# Side-chain swaps in a nanobody against an MmcQ/YjbR family protein

A tryptophan on a helix is the only aromatic residue in this site on the target, an MmcQ/YjbR family DNA-binding protein from Geodermatophilaceae. The site also includes aliphatic side chains, glycine-containing loops and a tail of prolines and charged residues.

Target sequence: MDVDAAAAAALALPGVTEADHHGRRSFRVGGGKVLATVPADGVLNVLVGEDLAHAVSAQPGVELLWWGQKLSGVRVELALVDAALLDELLQDAWARRAPAALRRPEP

The binder is a nanobody (VHH) of 117 residues, which starts as: QLQLVESGGGLVQAGGSMRLSCAASGSIIGQLMGWHRQAPGKQRELVAAIFLTITIYDDSVKGRFTISRDNTKNTVYLQMNSLKVEDTAVYYCARIEFIPTGVPFYWGQGTQVTVSS

Modelled complex:
């Protein structure tokens, strides 16, 4: 799949918006918490949990994404992954960021 | 103007089970739906939420409660097992929306759940 298809999948999640981040496309929950970025054509970084990152890292087009010594998610080559895998990754990244808003109902 | 009506609450003994229903006046397809509860003197707190196949649970109910939905009936369910006295509360169904200015909740009227020892 391509970056526009991946963007559509991210934007379908509740409260996800696209914003520029240092000249790169990024996808955020509630306008603040980044769940995914586009570092290059055909590539998506998805900020999934460590357990999911390890579970999918052996699949073609998926590699671990490190920030220093911290595992921050996966780097995905979009041409090598199907929509079902991408949806799983995006949903995990979303679900890790949504609970704070759900715990604090507006008055 | 989606209306939400909770039902299924009542009195149950500790260790028992109960299923709550939340009937919506229109389609819930693609909606983020949740259950919250409020005990006397406490703030309304998250119990569970569902969006598509994604489910979210508060740690206090994981393994005991299950959220589900039936899109053909526009209904969200909360199956509650192994109930404890601490689960006593008014349970509220909500549709939850993310907008640029915040995260508004659209609540039902609530249904009382009372767990006796």
């Amino acid at each position: 799949m391509d970056v526009d298809a991946a963007a559509a999948a991210a934007l379908a999640l509740p409260g996800v918006t696209e914003a520029d981040h240092h000249g790169r496309r990024s996808f955020r929950v509630g306008g603040g918490k980044v769940l995914a970025t586009v570092p290059a054509d055909g590539v998506l970084n998805v900020l999934v949990g460590e357990d999911l990152a390890h579970a999918v890292s052996a699949q073609p087009g998926v590699e671990l994404l490190w920030w220093g010594q911290k595992l921050s998610g996966v780097r995905v080559e979009l041409a090598l992954v199907d929509a079902a895998l991408l949806d799983e990754l995006l949903q995990d990244a979303w679900a890790r960021r949504a609970p704070a808003a759900l715990r604090r109902p507006e008055p | 103007q989606l209306q939400l009506v909770e039902s299924g609450g009542g009195l149950v003994q500790a260790g028992g089970s109960m299923r709550l229903s939340c009937a919506a006046s229109g389609s819930i397809i693609g909606q983020l739906m949740g259950w919250h509860r409020q005990a006397p003197g406490k703030q309304r707190e998250l119990v569970a939420a569902i969006f598509l196949t994604i489910t979210i649970y508060d740690d206090s109910v994981k393994g005991r409660f299950t959220i589900s939905r039936d899109n053909t009936k526009n209904t969200v369910y909360l199956q509650m097992n192994s109930l404890k006295v601490e689960d006593t509360a008014v349970y509220y169904c909500a549709r939850i929306e993310f907008i640029p200015t915040g995260v508004p909740f659209y609540w039902g009227q609530g249904t009382q759940v009372t767990v006796s020892s």

Numbering runs sequentially along each chain and follows no antibody scheme. Each step makes a swap in the parent, meaning the best design so far, and is judged against it. All structures and outcomes here come from computation, and none from experiment.

## Step 1: F51Y

What happens when F51Y adds a hydroxyl to a ring in the binder's CDR2?

Prediction: Predicted binding is greatly reduced. F51 rests against target P14, whereas the tyrosine variant cannot be placed reliably on the target. A polar hydroxyl may be unwelcome in this nonpolar contact, though that is only an inference. The starting design remains the parent.

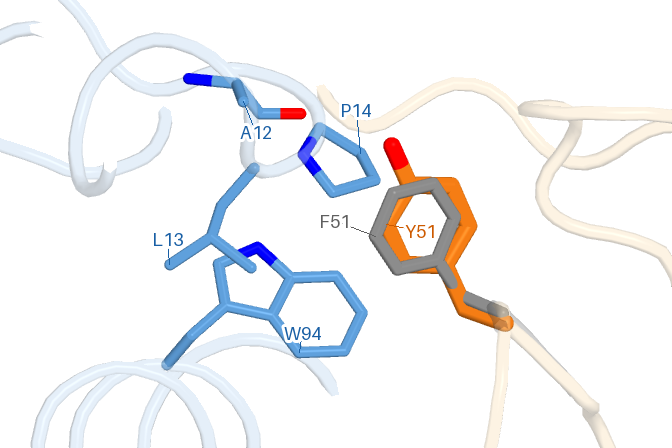
F51Y laid onto the parent's pose near target A12, L13, P14 and W94, with the old side chain gray, the new one orange and target residues blue. The close-ups each come from a single predicted structure, whose polar contacts are dashed; the discussion ignores those that don't recur across predictions.

## Step 2: L32Y

How does the binder fare with L32Y, which puts an aromatic ring in CDR1?

Prediction: The swap is predicted to be strongly deleterious. L32 also lies against target P14, and with tyrosine no dependable binding arrangement emerges. The ring plausibly fits poorly in the space that leucine fills, and the swap is dropped.

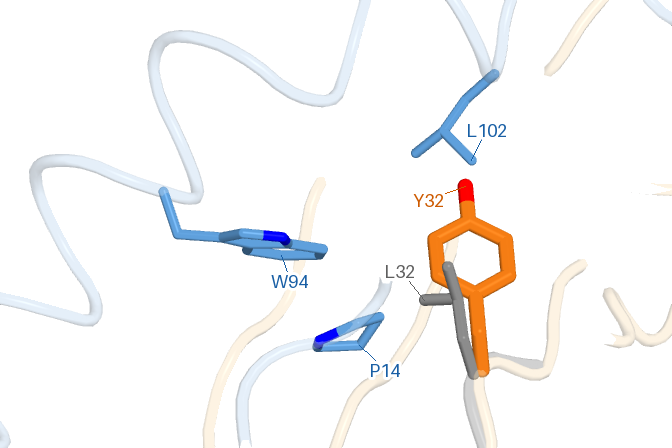
L32Y overlaid on the parent's pose, with target P14, W94 and L102.

## Step 3: P104Y

What follows from P104Y, which trades a CDR3 proline for tyrosine?

Prediction: Predicted binding is improved. Neither residue holds a consistent contact with the target, but the binder's neighboring V103 now meets target P99. Proline restricts the backbone, so replacing it may let the loop settle differently. P104Y is carried forward.

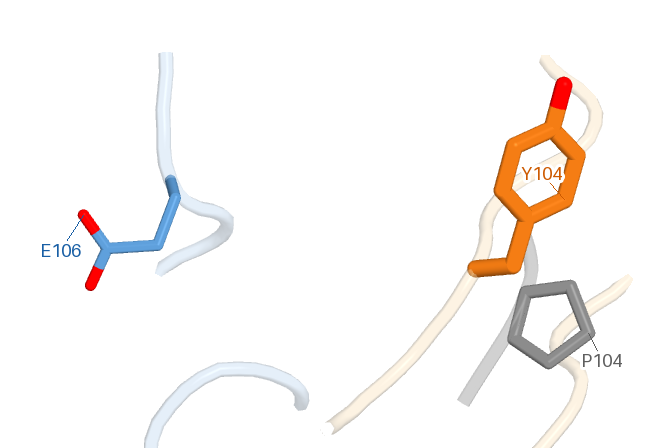
P104Y shown with target E106.

## Step 4: I99T

Does I99T, a smaller and more polar side chain in CDR3, make a difference?

Prediction: It is predicted to be roughly neutral. Binder position 99 has no lasting target contact with either side chain. Elsewhere, binder E45 gains a salt bridge to target R104 and binder I56 reaches target A95, without a clear net benefit. The parent keeps isoleucine.

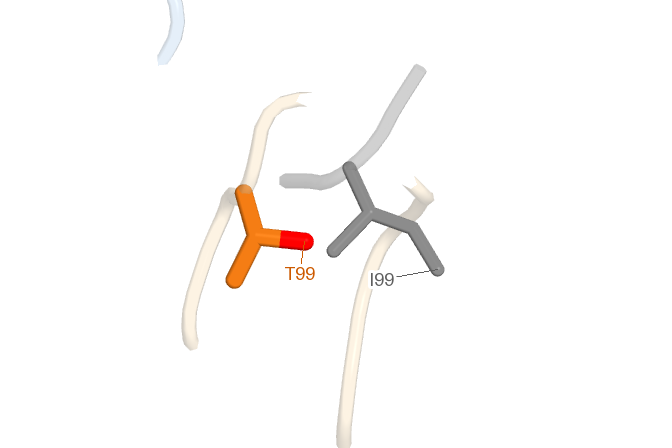
I99T, with no target residue near enough to draw.

## Step 5: L52I

What is the effect of L52I, which moves a side-chain branch in CDR2?

Prediction: Predicted binding is essentially unchanged. Leucine only grazes target A12, and isoleucine brushes target L11 and A12 just as lightly. Binder F98 exchanges target P14 for V29 and L102, while binder I54 loses target Q91. These changes may offset one another, and the parent stands.

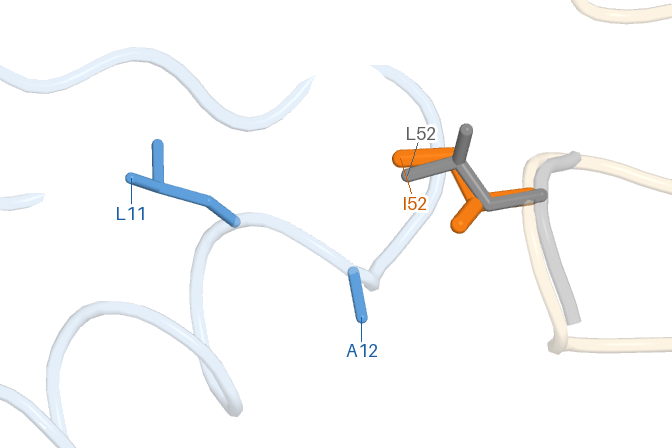
L52I beside target L11 and A12, with the old binder laid onto the new pose.

## Step 6: L32W

How does CDR1 respond to L32W, which introduces the largest aromatic side chain?

Prediction: This swap reduces predicted binding. Leucine's contact with target P14 gives way to a complex too uncertain to interpret. As with tyrosine, a broad, rigid ring may be the wrong shape for this spot. L32 stays.

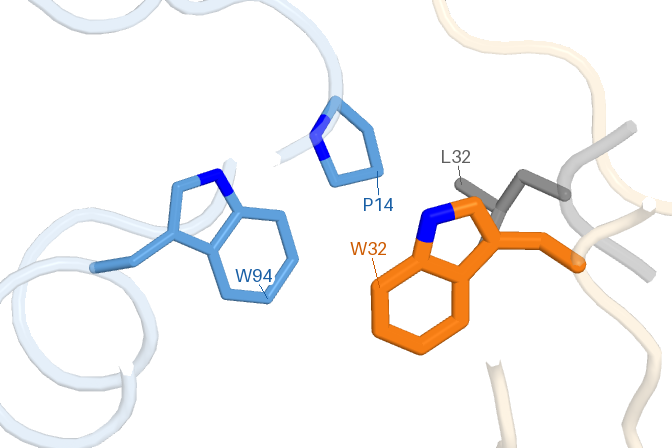
L32W with target P14 and W94.

## Step 7: I96Y

What does I96Y do by placing a tyrosine near the start of CDR3?

Prediction: The swap is predicted to be beneficial. Both side chains press against target L102, but the binder shifts its position. Binder L32 now reaches target L102, and binder L46 and I56 meet target P99.

In exchange, binder H36 loses its hydrogen bond to the target L102 backbone and its contact with target P105. A backbone hydrogen bond between binder L46 and target R103 also goes. The new nonpolar packing appears to outweigh these losses, and I96Y/P104Y becomes the parent.

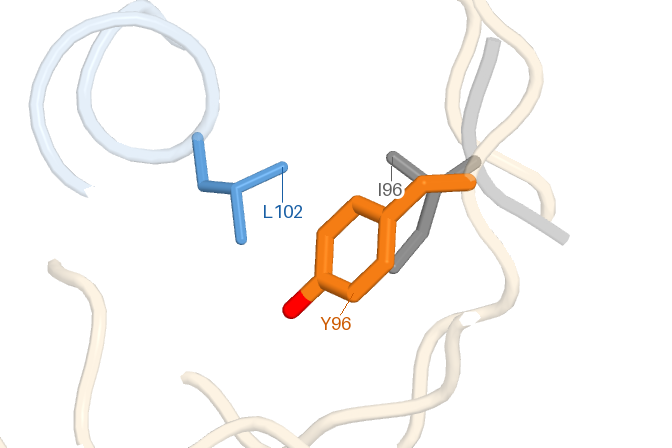
I96Y next to target L102.

## Step 8: T53S

Does it matter when T53S removes a methyl group from CDR2?

Prediction: Predicted binding stays about the same. Neither threonine nor serine engages the target consistently, so the methyl probably has little to contribute. The swap is not adopted.

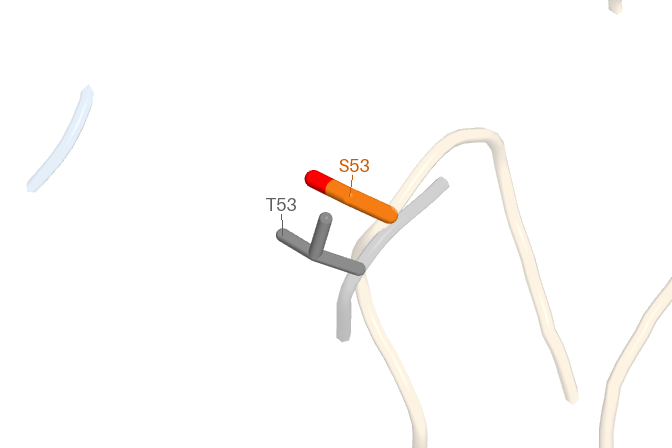
T53S, with no target residue within drawing range.

## Step 9: I54N

What comes of I54N, which replaces a hydrocarbon side chain in CDR2 with an amide?

Prediction: Predicted binding is reduced. I54 lies against target Q91 and W94. Asparagine keeps the Q91 contact and adds a hydrogen bond to it, but loses the tryptophan. An amide must give up water to form such a bond, so the gain probably fails to repay the lost nonpolar packing. I54 is retained.

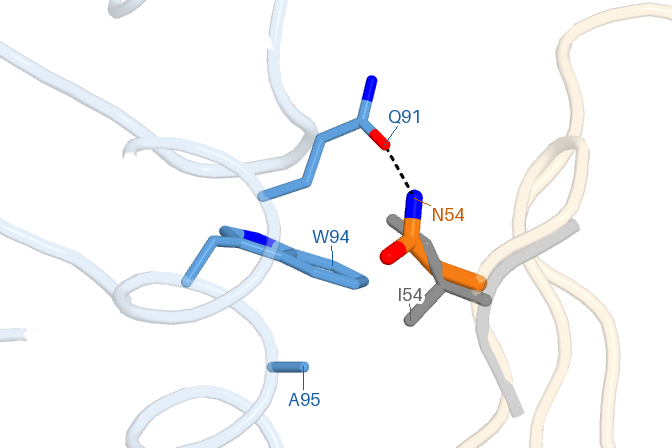
I54N with target Q91, W94 and A95.

## Step 10: F98I

How does the design fare when F98I turns a CDR3 ring into a branched aliphatic group?

Prediction: The change improves predicted binding. F98 touches target P14, G15, G30 and A101, while isoleucine sits against target G15 and L102. More of CDR3 now engages the target's tail: binder I99 meets target P107, the backbone of binder P100 hydrogen-bonds to target R104, and binder V103 pairs backbone to backbone with target P105.

Binder L32 loses target L102, and binder L46 loses target R103. The smaller side chain may pay off by letting the loop and tail lie together. F98I joins the parent.

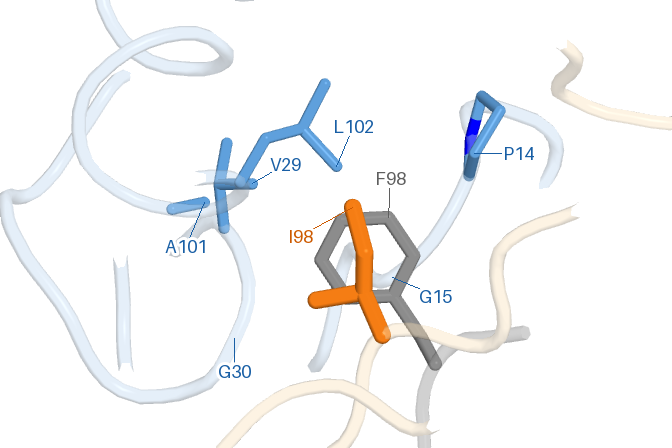
F98I among target P14, G15, V29, G30, A101 and L102.

## Step 11: Y96F

What happens when Y96F takes the hydroxyl off this CDR3 tyrosine?

Prediction: Predicted binding is sharply reduced. Phenylalanine still contacts target L102, though binder L46 loses target P99. The hydroxyl has no hydrogen bond to the target in the parent, so the contacts do not explain so large an effect. It may support the arrangement adopted after tyrosine replaced isoleucine. Y96 stays.

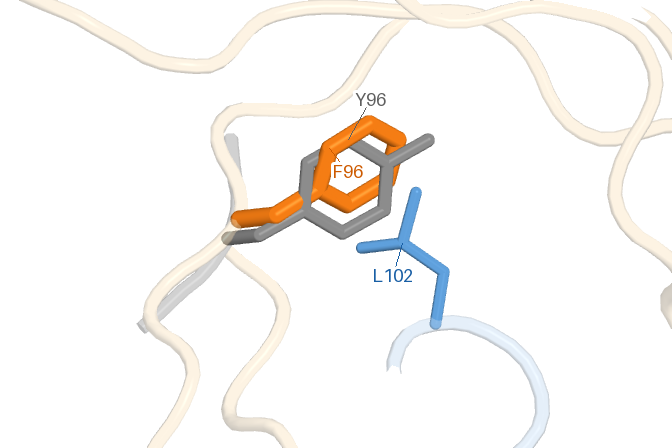
Y96F beside target L102.

## Step 12: F105Y

What does adding a hydroxyl do in F105Y, toward the end of CDR3?

Prediction: The predicted effect is about neutral. Both residues lie against target E106 and hydrogen-bond to it through their own backbone. Tyrosine adds hydrogen bonds to the backbone of target L102 and R104, which perhaps only balance the cost of removing water from these groups. The parent keeps F105.

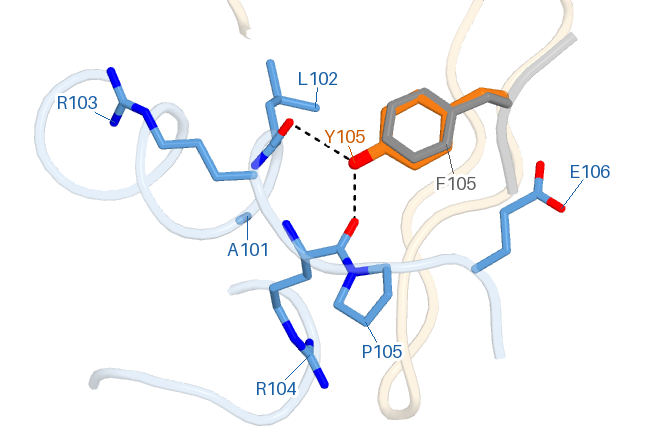
F105Y along the target stretch from A101 to E106.

## Step 13: L32I

How does L32I, a swap between isomers in CDR1, turn out?

Prediction: It is predicted to be highly deleterious. Either residue touches target P14 and W94, and binder L46 even regains target R103, so the contacts offer no clear explanation. Isoleucine branches closer to the backbone, which could disturb local packing. Together with the aromatic swaps, this suggests a need for leucine's particular shape, and L32 is kept.

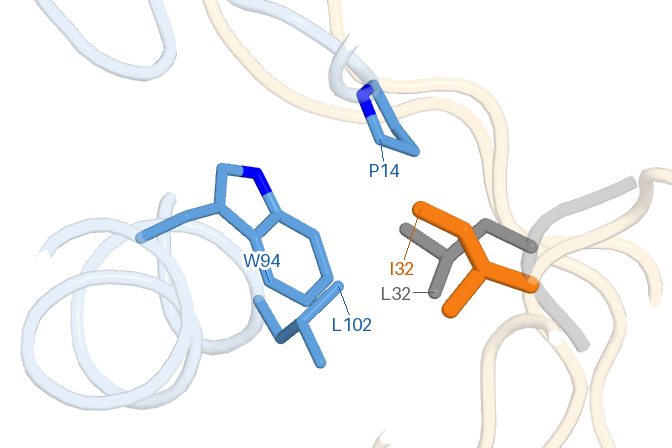
L32I with target P14, W94 and L102.

## Step 14: V103R

What results when V103R brings a long, positively charged side chain into CDR3?

Prediction: Predicted binding is reduced by a wide margin. Valine's backbone hydrogen bond with target P105 disappears. Arginine instead forms a salt bridge and a backbone hydrogen bond with target E106, bonds to the target A100 backbone, and lies against target A101 and E106. Binder L46 gains target R103, and binder F105 gains target L102 and R104.

However, binder I98, I99 and P100 lose their respective contacts with target L102, P107 and R104. The arrangement that arrived with F98I seems to be worth more than its replacement. The parent retains valine.

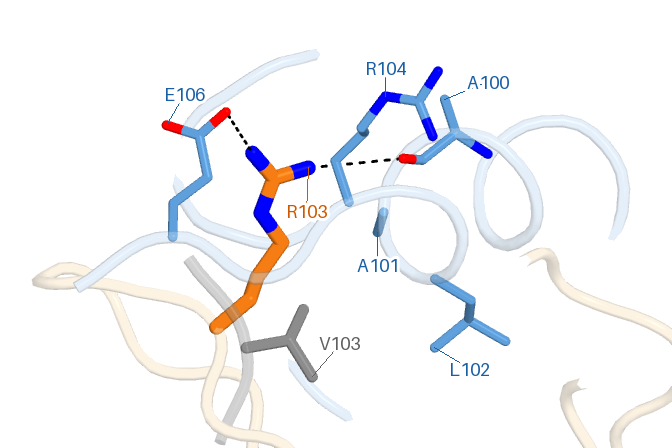
V103R with target A100, A101, L102, R104 and E106.

## Step 15: I56L

Does I56L, an isomer swap in CDR2, alter the picture?

Prediction: It leaves predicted binding practically unchanged. Leucine preserves isoleucine's contacts with target W94 and P99 and adds target A95. This nonpolar patch appears to accept either shape, and the parent stays as it is.

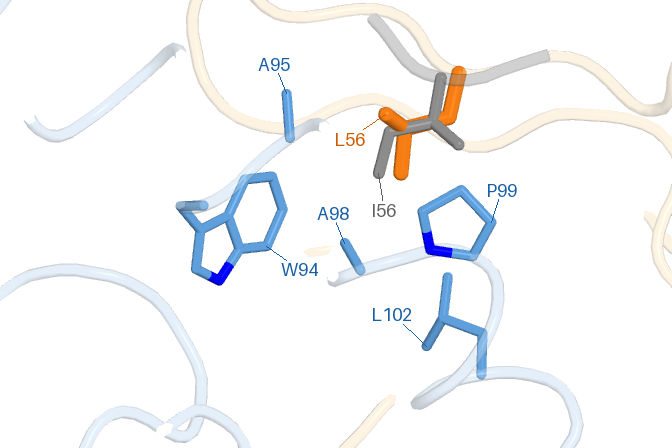
I56L near target W94, A95, A98, P99 and L102.

## Step 16: D58R

What is the consequence of D58R, a charge reversal in CDR2?

Prediction: The reversal is predicted to be deleterious. D58 forms a salt bridge with target R103, whereas arginine finds no stable partner. Losing that attraction, and perhaps bringing like charges together, is the likely cause. D58 is kept.

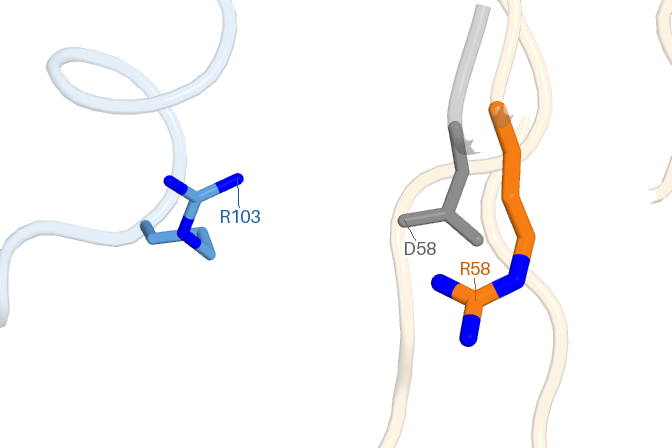
D58R with target R103.

## The resulting design

The best design is I96Y/F98I/P104Y, from step 10. Its predicted binding is greatly improved over the start, and its interface is modelled with confidence.

Final sequence: QLQLVESGGGLVQAGGSMRLSCAASGSIIGQLMGWHRQAPGKQRELVAAIFLTITIYDDSVKGRFTISRDNTKNTVYLQMNSLKVEDTAVYYCARYEIIPTGVYFYWGQGTQVTVSS

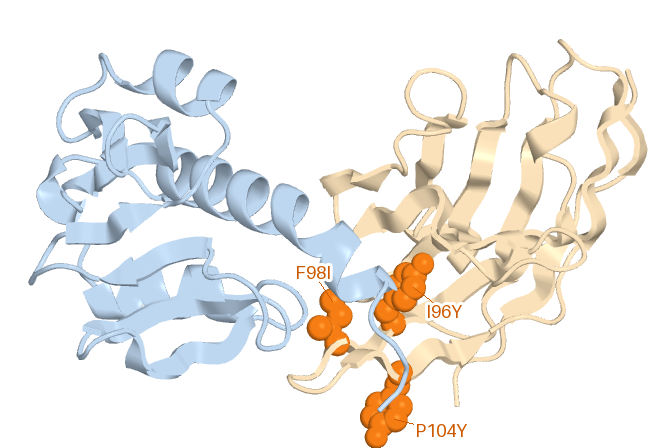
The whole final complex, with the target pale blue, the binder pale orange and the I96Y/F98I/P104Y side chains as orange spheres.

## What this target wants from a binder

The predictions favor nonpolar cover for target P14, W94, P99 and L102. Binder L32 and F51 lie against P14 and W94, binder I54 and I56 also meet W94, and binder L46 spans P99 and L102. Leucine is preferred at binder position 32, phenylalanine at 51 and a hydrophobic side chain at 54, while 56 accepts leucine or isoleucine. An acidic residue at 58 complements target R103.

In CDR3, they favor tyrosine at 96 and isoleucine at 98, both against target L102, with a loop that follows the target's tail. Binder P100, V103 and F105 supply backbone hydrogen bonds there, while binder I99 and Y104 end up against target P107.

The predictions argue against aromatic rings or isoleucine at binder position 32, adding a hydroxyl at 51 or removing it at 96, asparagine at 54, and arginine at 58 or 103. They favor preserving the nonpolar packing and backbone pairing over adding polar contacts at their expense.